# Reading the interface between a minibinder and an HMG box protein

The starting design is a 69-residue minibinder that lays two helices against an HMG box domain-containing protein from Rhizophagus irregularis.

Target sequence: MQEIIEANRRTLRENIDQNRLEFFPPPTLDPVITLDRLSYVNRRHPRNKSVTGFGILRYYVSLQGQIINCDEAVVGRVATEVWKSATAAEKRDYTNLSNQVKALIASQNRS

Starting design: SAERLYKSFQWLSRLFENANPENQPIVFRHAQLDYRDAVRLGAPPEHLEEMRRKLDAYEAQVRENAAAQ

Here is the predicted structure of the unmutated complex.
């Protein structure tokens, strides 16, 4: 068993649970800012699926994960756990934001 | 809003201070982005002054760590 990976998962999950208000609602509800942040991360570590409610949450979980040097698999697993435990209203904040980001991207492509 | 960005900055500040030196540059960059956006949204001067002061300290730390490598 990879005891370090499980310890990192528990620590990251606990940090998020203890700071839930930092993640729900999202730190910003501005789609322009959100797109800029996702674009910055995508240029360094390309992920084509970051324009979903879950993808935006995962981005913020990845920032939290910087304190314990978590690999992406641990970040992904914790983000999945947090997403599954989120209420419908909490998820809605993220999915609404993702839809606004998608609309912004579509608007930019038509210019 | 500017107030949500200040809260986000405070969160990133805590992450920076607890992160390993090799992870600090990415956290620092995201804190810079919060500050830039807070300026654009007209955050209170006292918040901007605090953020600027912390960013200057964090930049110095990141530069020092890079020089040691």
């Amino acid at each position: 068993m990879q005891e370090i990976i499980e310890a990192n998962r528990r620590t990251l999950r606990e940090n998020i649970d203890q700071n839930r208000l930092e993640f729900f609602p999202p730190p910003t509800l501005d789609p322009v800012i959100t797109l800029d942040r996702l674009s910055y991360v995508n240029r360094r570590h390309p992920r084509n699926k970051s324009v979903t409610g879950f993808g935006i949450l995962r981005y913020y979980v990845s920032l939290q994960g910087q304190i314990i040097n978590c690999d992406e698999a641990v970040v992904g697993r914790v983000a999945t756990e947090v997403w599954k435990s989120a209420t419908a209203a909490e998820k809605r904040d993220y999915t609404n934001l993702s839809n606004q980001v998608k609309a912004l991207i579509a608007s930019q492509n038509r210019s | 809003s500017a107030e949500r960005l200040y809260k986000s900055f405070q969160w990133l500040s805590r992450l920076f201070e607890n992160a390993n030196p090799e992870n600090q540059p990415i956290v620092f960059r995201h804190a810079q982005l919060d500050y830039r956006d807070a300026v654009r949204l007209g955050a209170p001067p006292e918040h901007l002054e605090e953020m600027r002061r912390k960013l200057d300290a964090y930049e110095a730390q990141v530069r020092e760590n890079a020089a040691a490598q």

All structures and binding effects here are computational predictions, not measurements.

On the binder's first helix, Trp11 and Leu15 cover a largely nonpolar target patch that includes Phe23, Tyr60, Leu63 and Ile67. The second helix runs from target Gln66, past Tyr40 and Tyr59, to Arg37, which forms salt bridges with binder Asp34 and Asp37. Each mutant is compared with the parent sequence, meaning the best design so far, and every substitution is in the binder.

## The inward faces of the two helices

In the L15I mutant, binding is predicted to be stronger than in the parent sequence. Leu15 rests against target Leu63, Gln64 and Ile67. Isoleucine keeps Gln64 and Ile67 while binder Leu12 takes over Leu63, and binder Arg4 loses its hydrogen bond to the backbone of target Pro27. Moving the side chain's branch toward the backbone may let the helix settle better on this patch. L15I is carried forward.

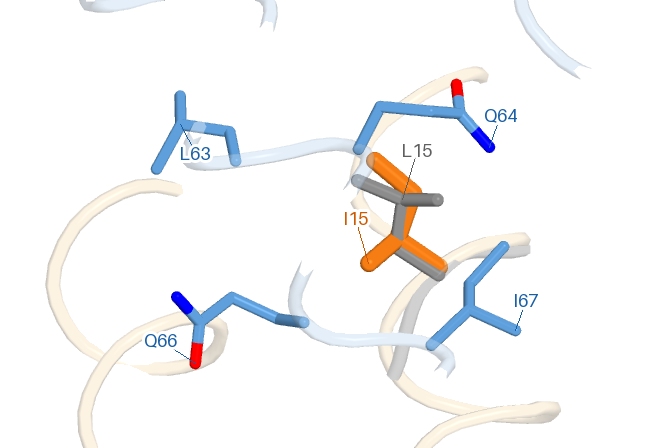
L15I, with the old side chain in gray, the new one in orange, and target Leu63, Gln64, Gln66 and Ile67 in blue. In every panel, a dashed line is a polar contact in that particular model; the text counts only contacts that most of the models share.

Once L33M is introduced, the design becomes a tighter binder in the prediction. On the second helix, Leu33 touches target Arg37 and hydrogen-bonds to it through the binder backbone. Methionine does the same and also reaches target Tyr40, plausibly because a longer, flexible, sulfur-containing side chain fits well against an aromatic ring. L33M joins the parent sequence.

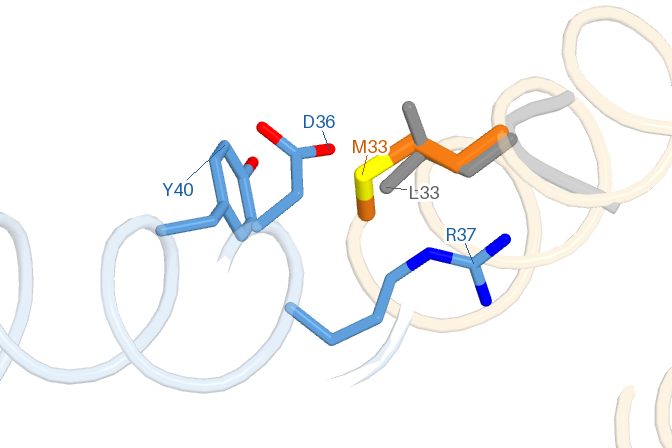
L33M beside target Asp36, Arg37 and Tyr40.

There is reason to expect that L5I makes binding much weaker. Leu5, early in the first helix, leans on target Ile33, but the mutant cannot be placed reliably on the target. Isoleucine is just as hydrophobic, so its shape or lower helix propensity may be responsible. The exchange that helps at position 15 does not transfer here, and Leu5 stays.

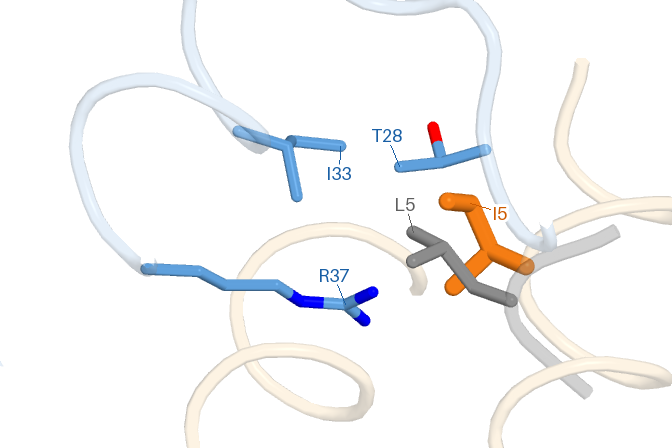
L5I near target Thr28, Ile33 and Arg37.

## Along the second helix

The H30D mutant's predicted affinity falls sharply. His30 nestles among target Tyr40, Tyr59 and Leu63 and hydrogen-bonds to Tyr59. With aspartate, no dependable complex emerges. A short, charged side chain probably fills this site poorly and is costly to strip of water, so histidine is retained.

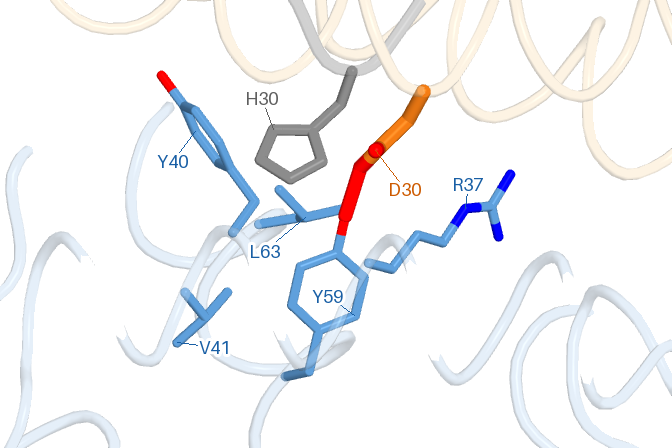
H30D among target Arg37, Tyr40, Val41, Tyr59 and Leu63.

In the N23Y mutant, modelled binding is far weaker than in the parent sequence. Asn23, near the start of the helix, hydrogen-bonds to target Asn69 and to the backbone around Gln66. The mutant's position on the target is uncertain, but a bulky ring is unlikely to reproduce the close bonding of a small amide. The substitution is dropped.

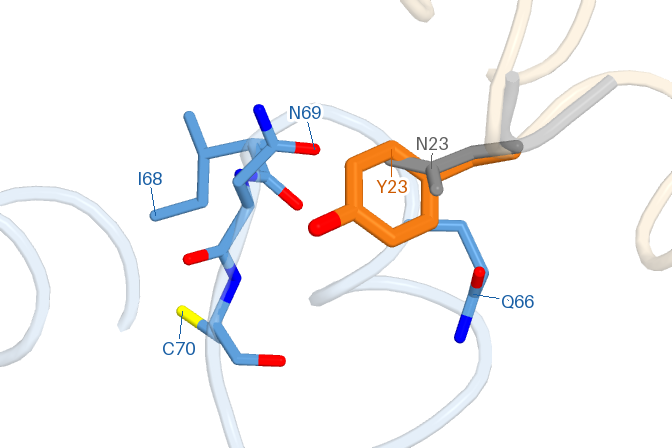
N23Y laid onto the parent's pose, with target Gln66, Ile68, Asn69 and Cys70.

With M33E introduced, the design is computed to be a much weaker binder. Met33 lies against target Arg37 and Tyr40, whereas the glutamate mutant has no trustworthy docking arrangement. An acid might seem a natural partner for Arg37, but it offers less nonpolar surface and may be repelled by target Asp36. Methionine stays.

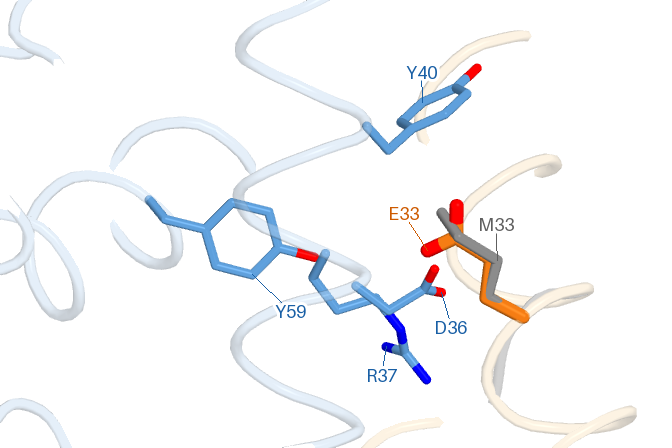
M33E laid onto the parent's pose, with target Asp36, Arg37, Tyr40 and Tyr59.

## The target's proline-rich loop

R4I can be expected to weaken binding greatly. In the parent sequence, Arg4 on the first helix hydrogen-bonds to the backbone of target Pro26 and touches Leu29. Isoleucine instead meets target Pro27 and Thr28. Elsewhere, binder Ile15 replaces Leu12 against target Leu63, and binder Glu22 gains a hydrogen bond to target Asn69. The new contacts apparently fail to make up for those lost, and R4I is set aside.

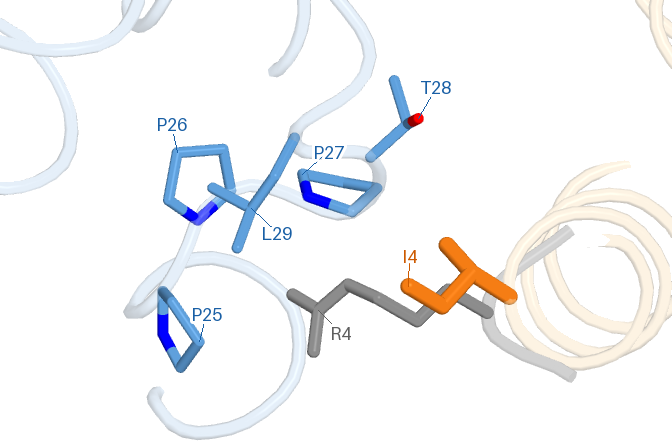
R4I beside target Pro25, Pro26, Pro27, Thr28 and Leu29.

The R4L mutant's computed affinity also drops steeply, this time without a reliable structure to inspect. Since both branched hydrocarbons fare badly, this loop may favor arginine's reach and polar tip, which can engage exposed backbone carbonyls. Arg4 remains.

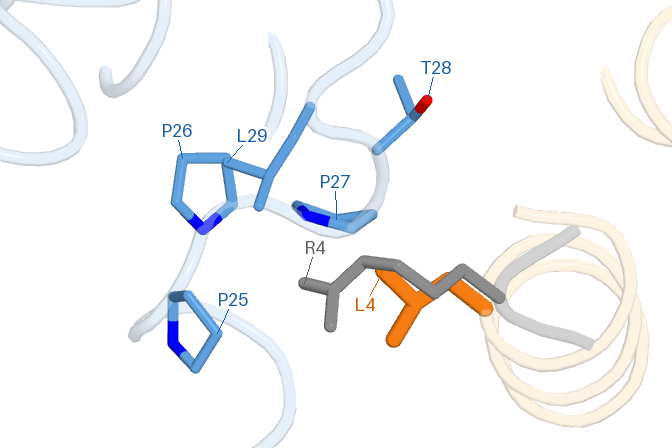
R4L beside the target loop from Pro25 to Leu29.

## Around target Gln66 and Arg37

In the I26Y mutant, the predicted hold on the target is stronger than in the parent sequence. Ile26 on the second helix contacts target Tyr40 and Gln66. Tyrosine keeps Gln66 and trades Tyr40 for Arg44, while binder Asn18 loses contact with target Ile67. A ring with a polar hydroxyl may suit these arginine and glutamine neighbors better than a plain hydrocarbon does. I26Y is carried forward.

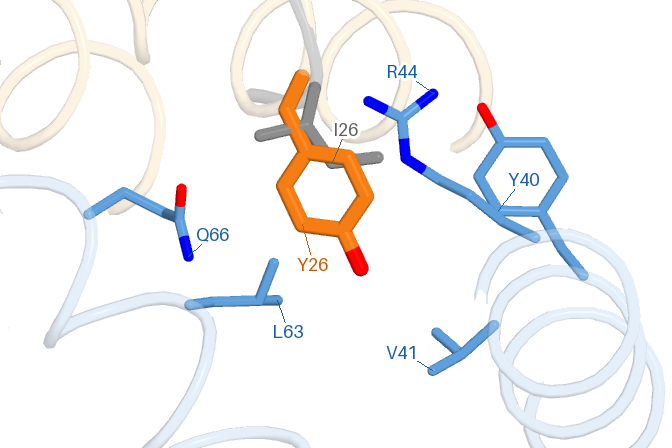
I26Y with target Tyr40, Val41, Arg44, Leu63 and Gln66.

Once N23S is introduced, the design is predicted to bind less tightly. Asn23 hydrogen-bonds to target Asn69 and the backbones of Gln66 and Ile68. Serine keeps the contacts with Gln66 and adds a hydrogen bond to its side chain, but loses Ile68 and Asn69. It seems too short to bridge the target's helix and the adjoining loop, and Asn23 is kept.

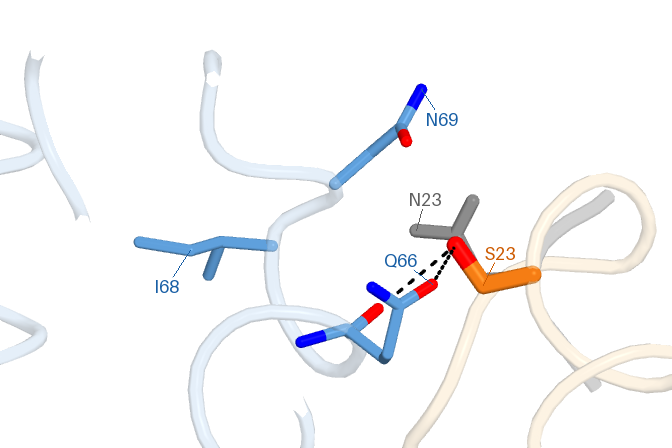
N23S with target Gln66, Ile68 and Asn69.

There is reason to expect much weaker binding from D34K. Asp34 forms a salt bridge with target Arg37, and the lysine mutant yields no convincing complex. The likely cause is charge reversal, which replaces an attraction with a repulsion. Asp34 stays.

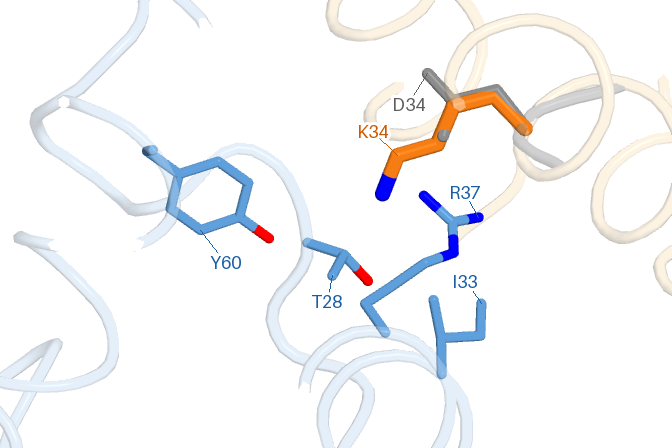
D34K laid onto the parent's pose, with target Thr28, Ile33, Arg37 and Tyr60.

## The target helix bearing Leu63

The V27H mutant's modelled affinity decreases greatly. Val27 on the second helix sits against target Gln66, and with histidine the binder's placement becomes doubtful. The larger, more polar ring may not fit where the helices approach each other. Valine is retained.

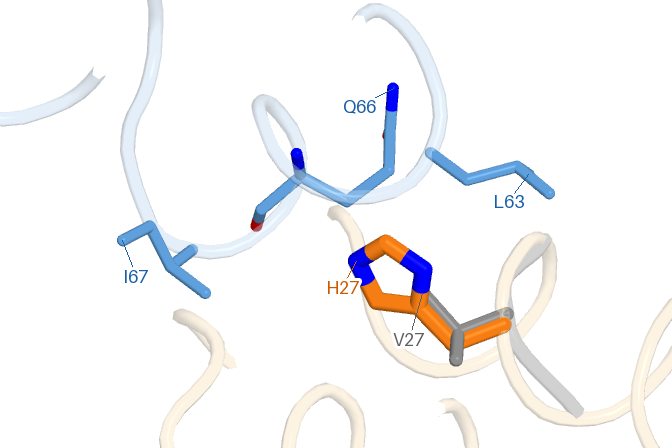
V27H laid onto the parent's pose, with target Leu63, Gln66 and Ile67.

In the W11Y mutant, binding is predicted to be far weaker than in the parent sequence. Trp11 on the first helix spans target Glu22, Phe23, Tyr60, Leu63 and Gln64, and hydrogen-bonds to Gln64. The mutant gives no credible binding mode. Although tyrosine is aromatic, its single ring probably cannot match the indole's coverage and hydrogen-bond geometry, so Trp11 stays.

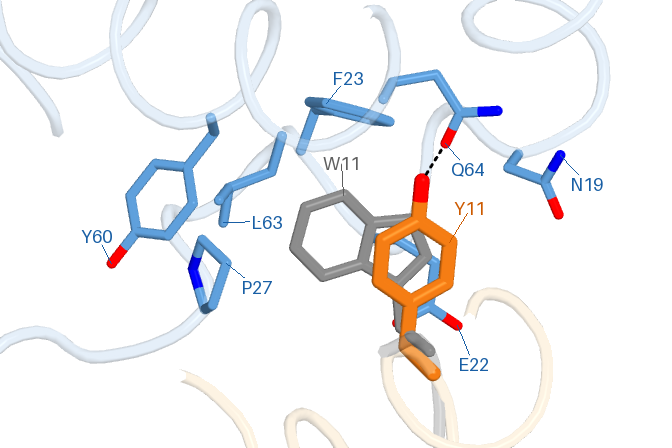
W11Y among target Asn19, Glu22, Phe23, Pro27, Tyr60, Leu63 and Gln64.

With Y26N introduced, the design is expected to bind about as tightly as before. Tyrosine's packing against target Arg44 and Gln66 gives way to a hydrogen bond with Gln66. A ring therefore seems dispensable at this position, and the polar group that both residues offer may be what matters. With no clear gain, the parent sequence keeps Tyr26.

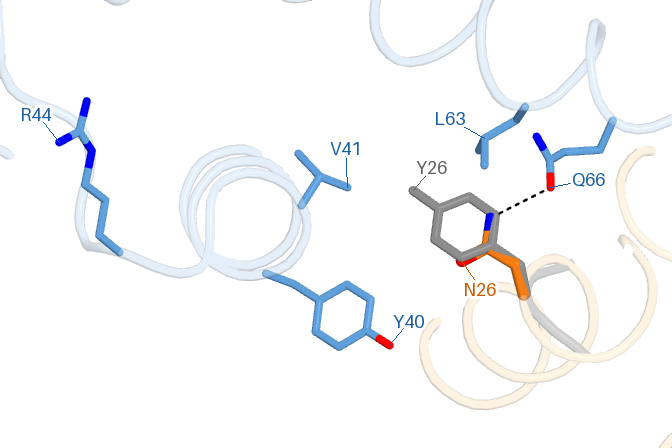
Y26N with target Tyr40, Val41, Arg44, Leu63 and Gln66.

## From target Asp30 to Tyr40

L41Y is expected to make binding much weaker. Leu41, at the far end of the second helix, only grazes target Ile33. Tyrosine makes fuller contact with Ile33 and hydrogen-bonds to target Asp30, but binder Leu12 loses target Leu63 and binder Ile15 loses target Gln64. Added bulk at this edge may shift the first helix off its patch, outweighing the local gain. Leu41 remains.

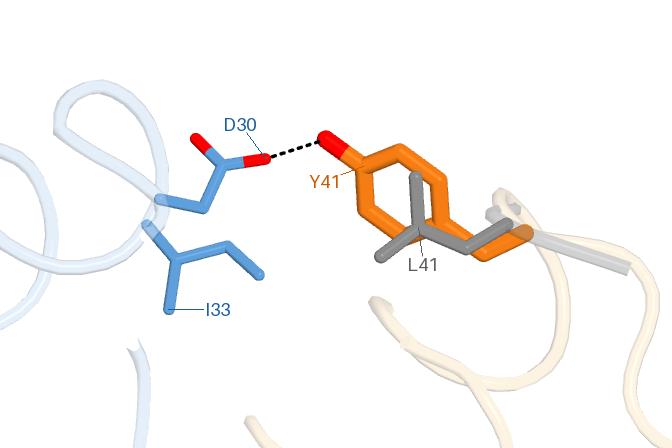
L41Y beside target Asp30 and Ile33.

The M33H mutant's predicted affinity is greatly reduced. Methionine's contacts with target Arg37 and Tyr40 cannot be compared with histidine's, because the mutant complex is too uncertain. Taken with leucine and glutamate, the result suggests that this site prefers a flexible, nonpolar chain to a polar group. Met33 is kept.

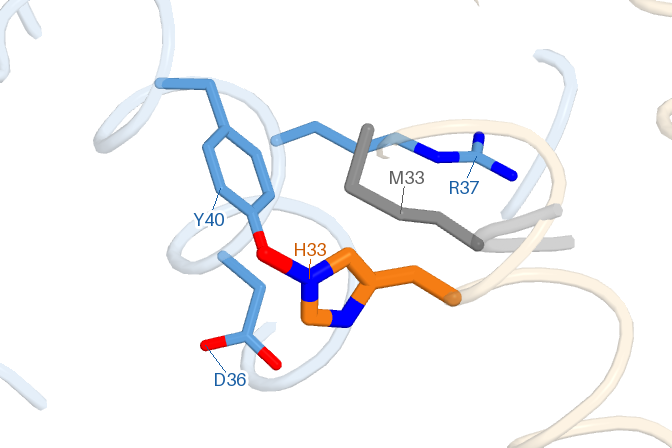
M33H beside target Asp36, Arg37 and Tyr40.

## The whole interface

The best design combines L15I, L33M and I26Y. It is predicted to bind far better than the starting design, and its interface is modelled with confidence.

Final design: SAERLYKSFQWLSRIFENANPENQPYVFRHAQMDYRDAVRLGAPPEHLEEMRRKLDAYEAQVRENAAAQ

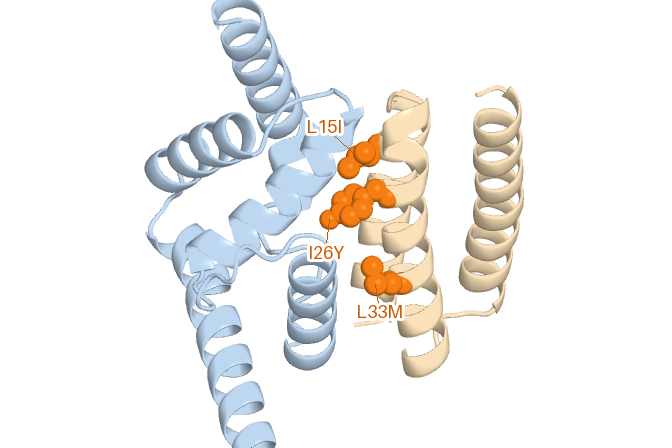
The final complex, with the target in pale blue, the binder in pale orange, and the side chains from L15I, L33M and I26Y as orange spheres.

On the binder's first helix, the predictions favor tryptophan at 11 to cover the target patch around Phe23, Tyr60 and Leu63. Hydrophobic shape matters, with isoleucine preferred at 15 and leucine at 5. Arginine is favored at 4, although in the final complex it only rests against target Leu29, so its earlier hydrogen bond may not explain the preference.

On the second helix, they favor asparagine at 23 to bond with the target loop, compact valine at 27, histidine at 30 among the target's tyrosines, and methionine at 33. Position 26 accepts either tyrosine or asparagine. Aspartates at 34 and 37 pair with target Arg37, though only Asp34 is tested by substitution.

The predictions argue against a positive charge at binder position 34, polar replacements at 33, branched hydrocarbons at 4, smaller side chains at 11, 23 or 30, and bulky rings at 23, 27 or 41, even when such a ring adds local contacts.